User: How does this 74-residue minibinder sit on its target, a nuclear transport factor 2 family protein from Trebonia sp.?

Target: MTDQTDAFLTAWTTAEQAGDVRTLDQLLTAGFYGVGPMGFILPKTAWLARHQAGDLAYTSFGLDQVQADGHGEVTVVTARHTSAGTYQDRPVPEAARATLVIVSEGGTRKLAVIHLSFIAGTRGAPALLGPALQAGQDAPQ

Starting design: ENIWKQLDGLTDEDKIEKIRKAANEAAKYLDPEDYKRMKKLIDEQAEIAKNSEDGLEEFKYFITHFLLFLPKSR

Folding the sequences together gives this model.
């Protein structure tokens, strides 16, 4: 991972953590969209609106297990997204798998897409079965 | 307004049932096929929660995750 990629990811995660919609507007492409772990698409306006409603308050928002792959003006990052905080007074999910598409527009790096998926067994992911059932169950289909 | 505020005084099972119903109402604005799949998932997660020691809290985390990334219907 290059220093420029790391600097961009630091700027973006800092802005998401702070709910800094003005900075996020500059860091995201005009056509930005996020895909939530249920598979629903949030355009840029809907992504930002989550911060503007006063319902979302992160105390941390970060990435680890970061792998970046660059091809010209595009960088693809995979990472584990981790967070803490509240949404509508409830704890946010602890983790998700993230894929990020970072593009260069006029020499400026911007996030074009984030795609999230569940990490099984983490809080906020769907439970597969109860703990006792998971331990030895041949589940019917 | 908030599905979490109307739960005081209920048993865990009754809380899960109220949350399940509210989440399904929120899901109704999805495309019909997505609604079908989401309702099935929400109902299944509610059943798992009713049969698990910390099921209510795990169900709340799941529903919060669902709501956090649910496209608004407005």
């Amino acid at each position: 991972m290059t220093d420029q990629t790391d600097a961009f990811l630091t700027a973006w995660t800092t802005a998401e953590q702070a709910g800094d919609v003005r900075t996020l507007d500059q860091l995201l492409t005009a056509g930005f969209y996020g895909v939530g772990p249920m598979g629903f698409i949030l355009p840029k306006t809907a992504w930002l609106a989550r911060h503007q409603a006063g319902d979302l308050a992160y105390t941390s928002f970060g990435l680890d297990q970061v792998q970046a792959d660059g091809h010209g003006e595009v960088t693809v990052v995979t990472a584990r997204h981790t967070s803490a905080g509240t949404y509508q007074d409830r704890p946010v999910p602890e983790a998700a798998r993230a894929t990020l598409v970072i593009v260069s527009e006029g020499g400026t790096r911007k996030l074009a897409v984030i795609h999230l998926s569940f990490i099984a067994g983490t809080r906020g992911a769907p439970a597969l079965l109860g703990p006792a059932l998971q331990a030895g169950q041949d589940a019917p289909q | 307004e908030n599905i979490w505020k109307q739960l005081d005084g209920l048993t865990d099972e009754d809380k899960i049932e109220k949350i399940r119903k509210a989440a399904n109402e929120a899901a109704k604005y999805l495309d019909p096929e997505d609604y079908k799949r989401m309702k099935k998932l929400i109902d299944e997660q509610a059943e798992i929660a009713k049969n698990s020691e910390d099921g209510l809290e795990e169900f709340k985390y799941f529903i919060t995750h669902f709501l956090l990334f649910l496209p608004k219907s407005r």

Advisor: Mainly through its third helix, whose residues from Tyr61 to Phe69 cover target residues including Pro37, Trp47, Tyr87 and Pro93. Binder Glu57 and Glu58 form salt bridges with target Arg90 and Arg123, while the second helix touches target Phe40 and Ala127. Every structure and effect described here comes from computational prediction, not measurement. Each round mutates the reference, meaning the best binder so far.

User: Does Ile48Leu reduce binding to the target?

Advisor: No, predicted binding holds, and the starting design stays the reference. In the second helix, Ile48 rests against target Ala127 and Leu129. Leucine, branched differently, finds no steady contact, and binder Gln45 also lets go. New contacts from binder Tyr61 may compensate.

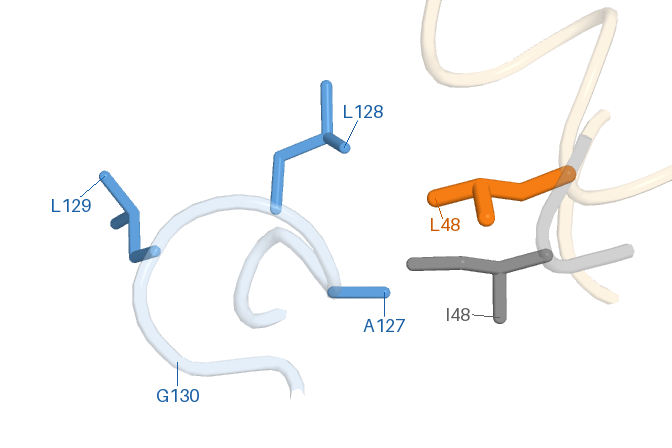
Ile48Leu, with the old side chain gray, the new one orange, and target residues including Ala127 and Leu129 blue. The close-ups each come from a single predicted structure, whose polar contacts are dashed; some don't hold up in repeat predictions, and the text doesn't count them.

User: Is Glu58Tyr with Phe62Tyr affinity-enhancing, affinity-reducing or neutral?

Advisor: Neutral in the prediction, so neither is kept. Position 58 trades its salt bridge with target Arg123 for hydrogen bonds to the target backbone at Thr122 and Ala125. The ring at 62 still lies against target Met38 and Pro126. The exchange appears roughly even.

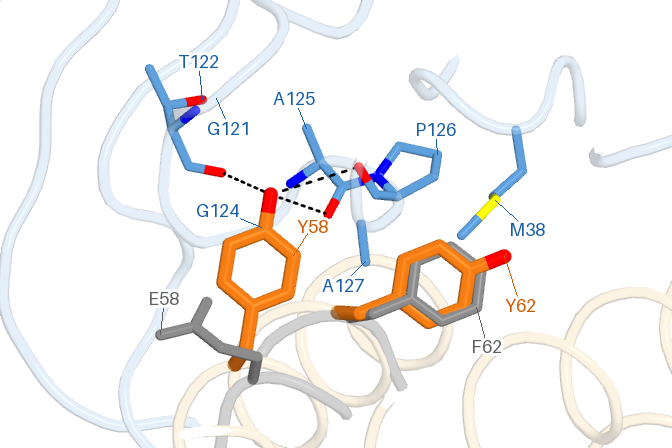
Glu58Tyr and Phe62Tyr near target Met38, Thr122, Ala125 and Pro126.

User: In the model, do Asn2Glu and Tyr61Leu tighten or loosen the complex?

Advisor: They loosen the modelled complex and are dropped. Leucine still touches target Pro91 and Arg123 but cannot make tyrosine's hydrogen bond to that arginine, and binder His65 loses its bond to target Gly124. Loop position 2 had only faint contact to lose, which suggests, without isolating it, that 61 matters more.

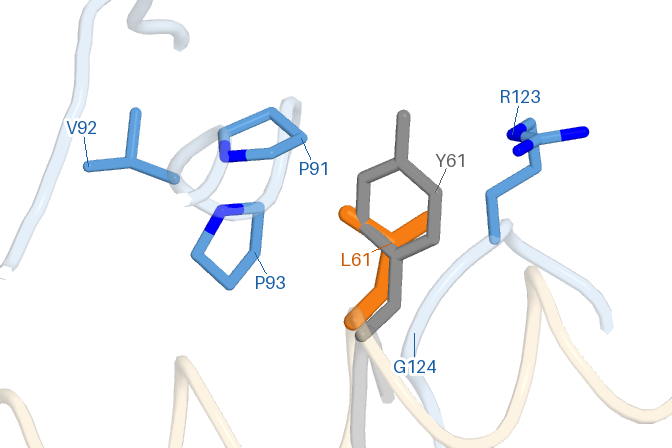
Tyr61Leu beside target Pro91, Arg123 and Gly124.

User: Does Phe69Tyr weaken binding?

Advisor: No, it increases predicted binding and becomes the reference. At the end of the third helix, either ring nestles among target Gly36, Pro37, Trp47, Arg50 and Leu116. The added hydroxyl may suit a partly polar pocket, but the unchanged contacts do not explain the gain.

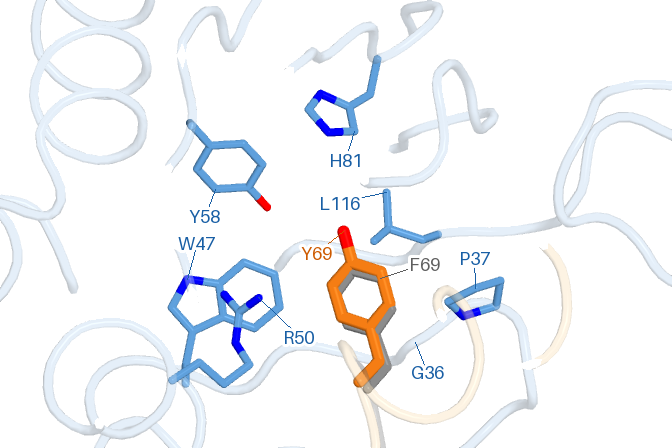
Phe69Tyr among target Pro37, Trp47, Arg50, Tyr58 and His81.

User: How would you classify Trp4Phe with Tyr61Asp?

Advisor: As affinity-enhancing in the model, and both carry forward. The smaller ring at loop position 4 keeps target Arg90 but leaves Gln88. Asp61 gives up the hydrogen bond to target Arg123 and forms a salt bridge with Arg90, while binder Glu58 loses its own bridge. The new charge pair plausibly helps, though either mutation could be responsible.

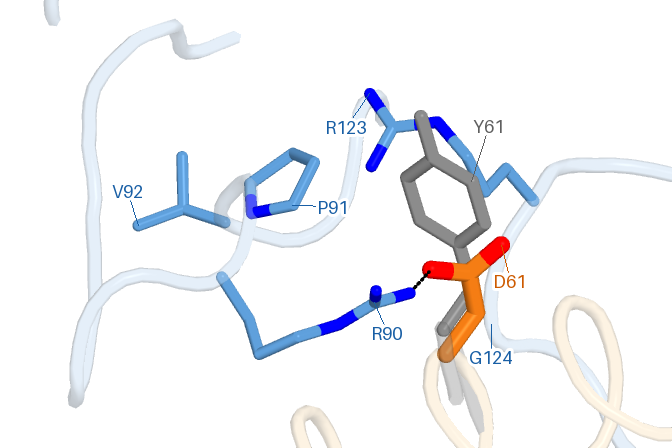
Tyr61Asp with target Arg90, Pro91 and Arg123.

User: Do Asp61Asn and Tyr69Ile make the complex tighter or looser?

Advisor: Looser, as computed, so the reference stands. Uncharged Asn61 holds target Arg90 by a hydrogen bond instead of a salt bridge. Ile69 reaches target Gly36 and Pro37 but falls short of Trp47, Arg50 and Leu116. Both losses could contribute.

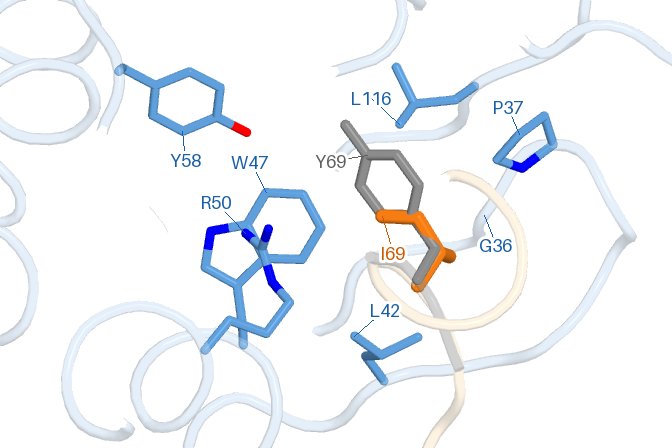
Tyr69Ile near target Pro37, Trp47, Arg50 and Leu116.

User: Does Tyr69Val with Arg74Leu reduce binding?

Advisor: Yes, predicted binding falls, and neither is kept. Valine only grazes the target around Pro37 and Phe40, giving up the ring's packing. Binder position 74 has no steady contact before or after, so the vacated pocket is the likelier cause.

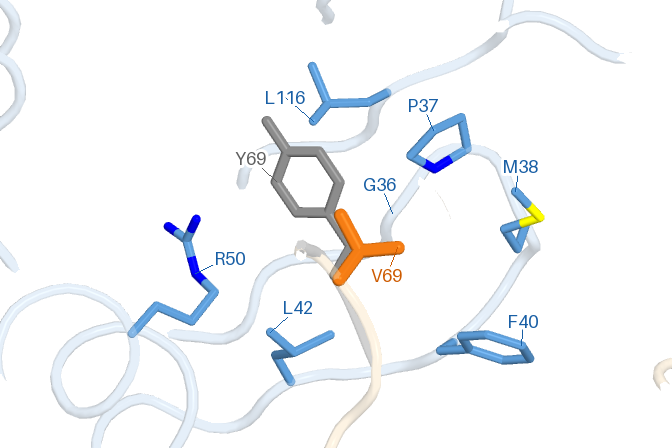
Tyr69Val with target Pro37, Met38, Phe40 and Leu42.

User: Which class fits Leu68Asp with Lys72Glu?

Advisor: Strongly affinity-reducing, by prediction, and the pair is discarded. Leu68 sits against target Leu56, Tyr87 and Pro93, while Lys72, in the binder's tail, just brushes that tyrosine. The variant cannot be placed reliably, so its contacts are unknown. Burying a carboxylate in that hydrophobic patch would probably be costly.

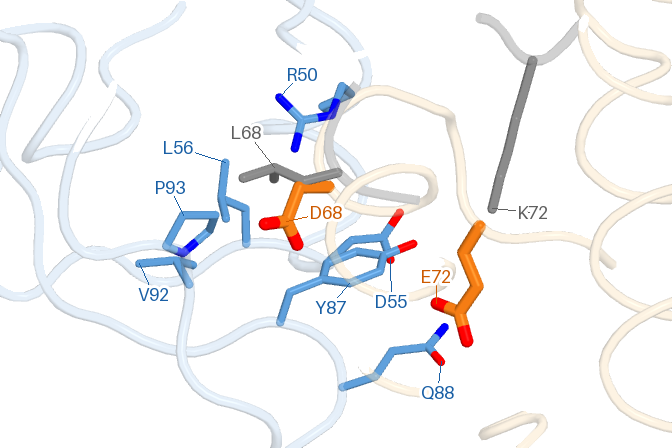
Leu68Asp and Lys72Glu with target Leu56, Tyr87 and Pro93.

User: Do Lys60Arg and Phe62Arg tighten or loosen the complex?

Advisor: They loosen it in the model and are left behind. Position 60 still holds a positive charge near target Arg90. Arg62 hydrogen-bonds to the backbone of target Ala125 but abandons target Met38, perhaps a poor trade for aromatic packing.

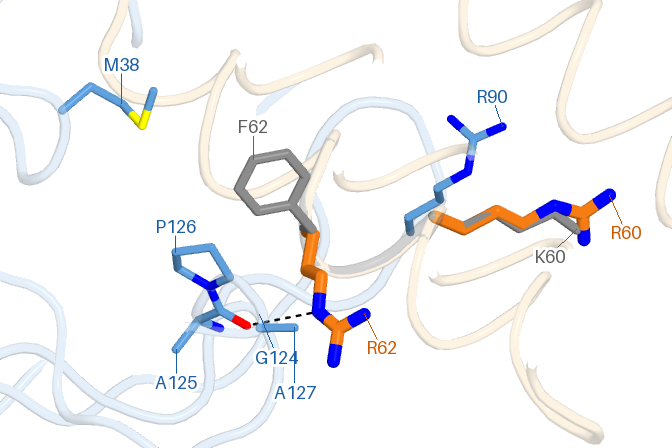
Lys60Arg and Phe62Arg near target Met38, Arg90 and Ala125.

User: Do Glu1Met, Asp61Glu and Tyr69Leu together reduce binding?

Advisor: Yes, predicted binding drops sharply, and the reference is unchanged. Glu61 keeps the charge yet loses the salt bridge to target Arg90, possibly because it is longer. Leu69 retains target Trp47 but misses Arg50 and Leu116. Binder position 1 only skims target Gln88 either way. The blame cannot be divided among them.

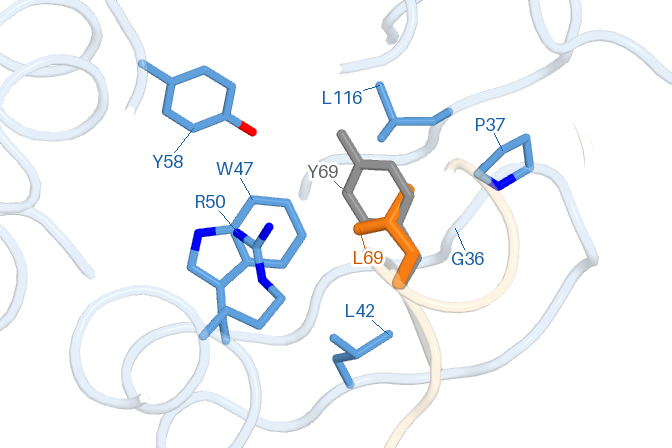
Tyr69Leu among target Pro37, Trp47, Arg50 and Leu116.

User: Classify Asp61Gln on its own.

Advisor: It is predicted to be strongly affinity-reducing, so aspartate stays. Glutamine lies against target Pro91 and Arg123 but cannot form the salt bridge to Arg90. Binder Glu57 loses its bridge too, and binder Asn2 its hydrogen bonds to target Gln88 and Asp89. In this reference, Asp61 seems to support a wider polar network.

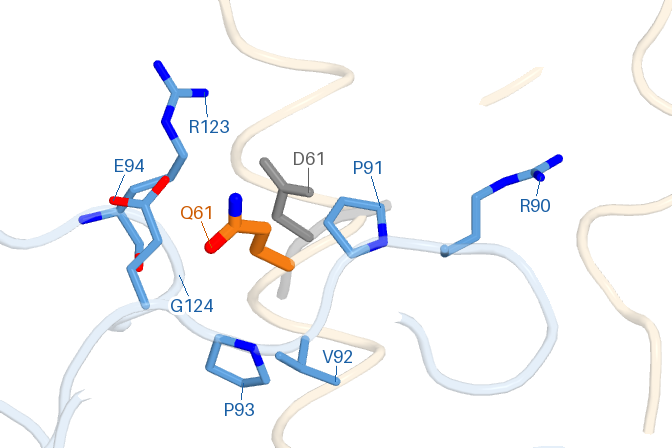
Asp61Gln beside target Arg90, Pro91 and Arg123.

User: Is the complex tighter or looser with Glu57Asp and Pro71Glu?

Advisor: Neither; the modelled complex is about as tight, and the reference stays. The shorter Asp57 hardly reaches target Arg90, losing the salt bridge. Loop position 71 shifts from target Phe40 to Pro43 and Ala46. Either the old contacts are dispensable or the changes offset each other.

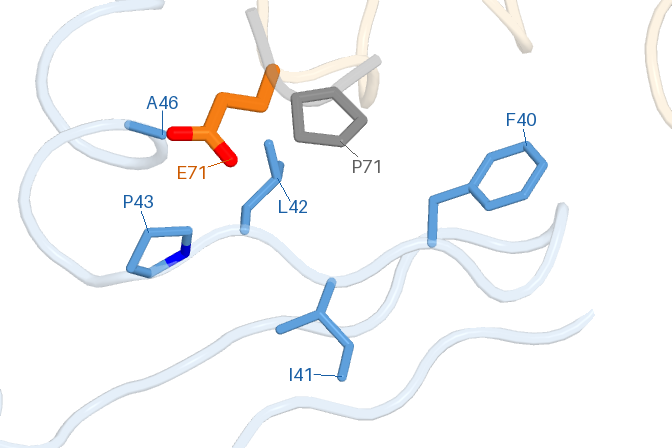
Pro71Glu near target Phe40, Pro43 and Ala46.

User: Do Asn2Gln, Asp34Lys and Gln45Tyr weaken binding?

Advisor: Yes, greatly in the prediction, and none is kept. Gln2 loses the hydrogen bonds to target Gln88 and Asp89. In the second helix, Lys34 reverses a charge while still touching target Phe40, and Tyr45 adds contacts with target Leu128 and Leu129. The lost bonds may matter, but the contacts do not clearly explain so large a fall.

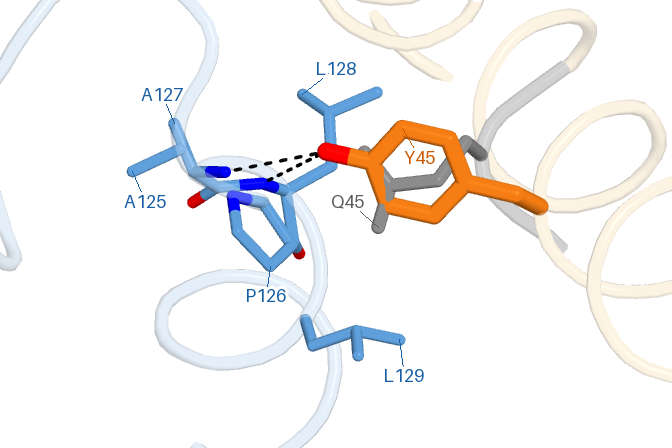
Gln45Tyr alongside target Pro126, Ala127, Leu128 and Leu129.

User: Is Lys60Met with His65Met enhancing, reducing or neutral for affinity?

Advisor: Enhancing, as modelled, and this becomes the reference. Met60 keeps the packing on target Arg90 without lysine's like charge. Met65 still meets target Pro37, Pro93, Phe118 and Gly124, though histidine's hydrogen bond to the glycine backbone is gone. Less repulsion and a better hydrophobic match are both plausible reasons.

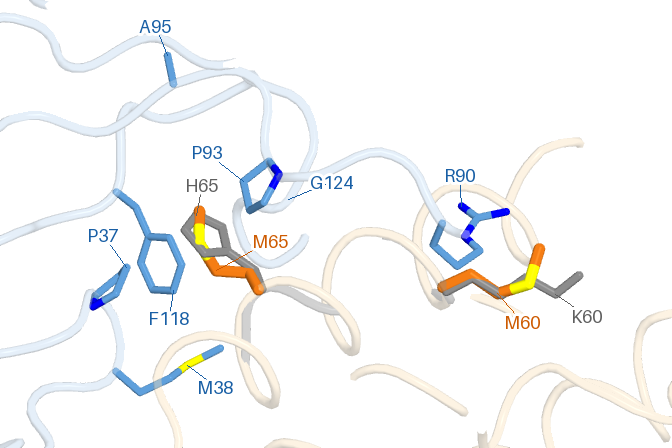
Lys60Met and His65Met with target Pro37, Arg90, Pro93 and Phe118.

User: Does Asp31Ser tighten or loosen the complex?

Advisor: Neither; computed binding is about the same, and Asp31 stays. This binder loop position has no lasting target contact with either side chain. Binder Met65 slips off target Gly124 at no evident cost.

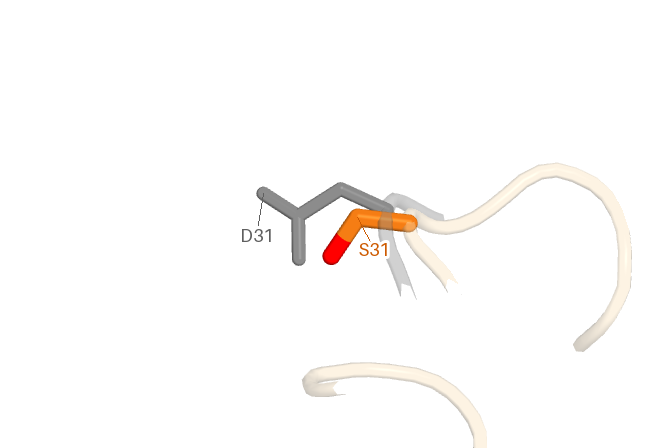
Asp31Ser, with no target residue close enough to draw.

User: Does Gly9Gln with Leu68Ile reduce binding?

Advisor: No, binding is expected to hold, and the reference remains. Loop position 9 makes no steady contact either way. Ile68 preserves leucine's contacts with target Leu56, Tyr87 and Pro93 and adds Val92, so this patch appears to accept either hydrophobic shape.

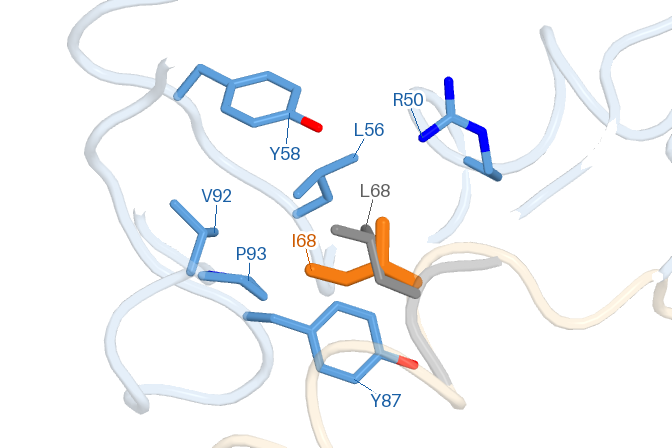
Leu68Ile among target Leu56, Tyr87, Val92 and Pro93.

User: How would you class Phe62Leu, Met65Trp and Leu68Ile together?

Advisor: As affinity-reducing in the prediction, so they are dropped. Leu62 keeps the same partners, Trp65 extends to target Ala95 and Ala96, and Ile68 exchanges target Pro93 for Val92. Binder Gln45 loses its hold on target Pro126 and Ala127. Bulky tryptophan might shift the binder, but its effect is not isolated.

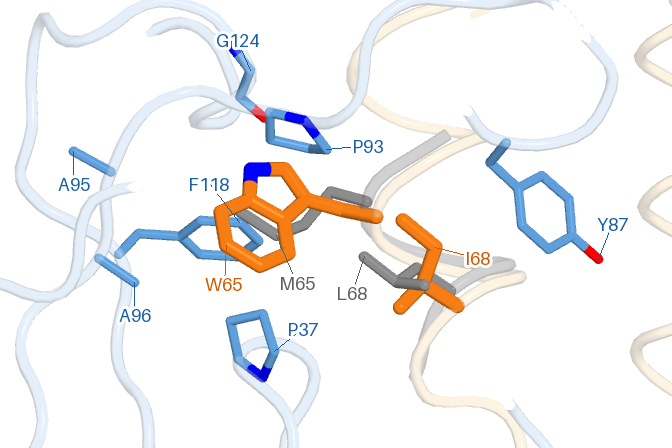
Met65Trp and Leu68Ile near target Tyr87, Pro93, Ala95 and Phe118.

User: Do Asp61Tyr, Thr64Ile and Leu68Ile tighten or loosen the complex?

Advisor: They tighten the modelled complex, and all three are kept. Tyr61 gives up the salt bridge to target Arg90, but spreads over Pro91, Val92 and Pro93 and hydrogen-bonds to Arg123, which regains its bridge with binder Glu58. Where Thr64 meets only target Tyr87, isoleucine adds Arg90, Val92 and Pro93. Binder Ile68 trades target Pro93 for Val92. A continuous hydrophobic face may outweigh the lost polar bonds, though no single mutation can take the credit.

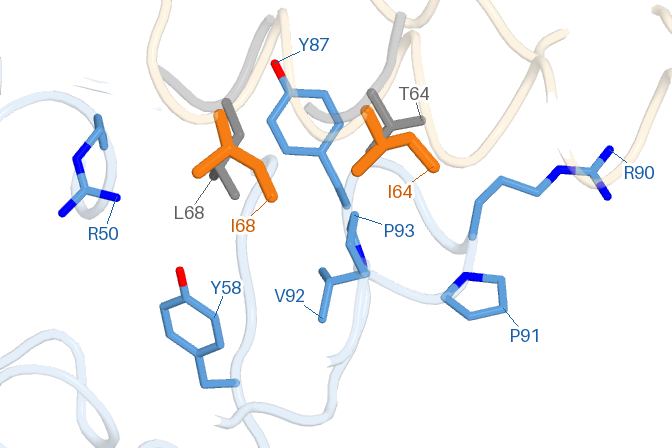
Thr64Ile and Leu68Ile with target Tyr87, Arg90, Val92 and Pro93.

User: Which design is best overall?

Advisor: That last one, with a confidently modelled interface and far better predicted binding than the start. It carries Trp4Phe, Lys60Met, Thr64Ile, His65Met, Leu68Ile and Phe69Tyr, with position 61 back at tyrosine.

Final design: ENIFKQLDGLTDEDKIEKIRKAANEAAKYLDPEDYKRMKKLIDEQAEIAKNSEDGLEEFMYFIIMFLIYLPKSR

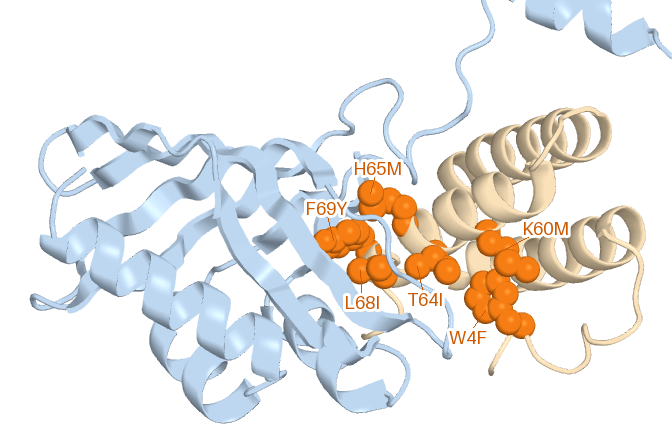
The final complex, with the target pale blue, the binder pale orange and side chains that differ from the start as orange spheres.

User: What does this target want from a binder?

Advisor: The predictions favor a largely hydrophobic face on the binder's third helix. Tyrosine at 69, reaching target Trp47, Arg50 and Leu116, is the one gain traced to a single mutation. They also favor isoleucine at 64 and leucine or isoleucine at 68 against target Tyr87, methionine at 65 against target Phe118, and uncharged methionine at 60 beside target Arg90, although these were all judged in combinations.

Binder position 62 appears to suit an aromatic ring. Position 61 seems to depend on its neighbours: aspartate can pair with target Arg90, while tyrosine does well alongside the two isoleucines.

The predictions argue against glutamine in place of Asp61 and, less directly, against smaller aliphatic residues at 69, a charge at 68, arginine at 62 and tryptophan at 65. Extra contacts alone do not ensure better predicted binding.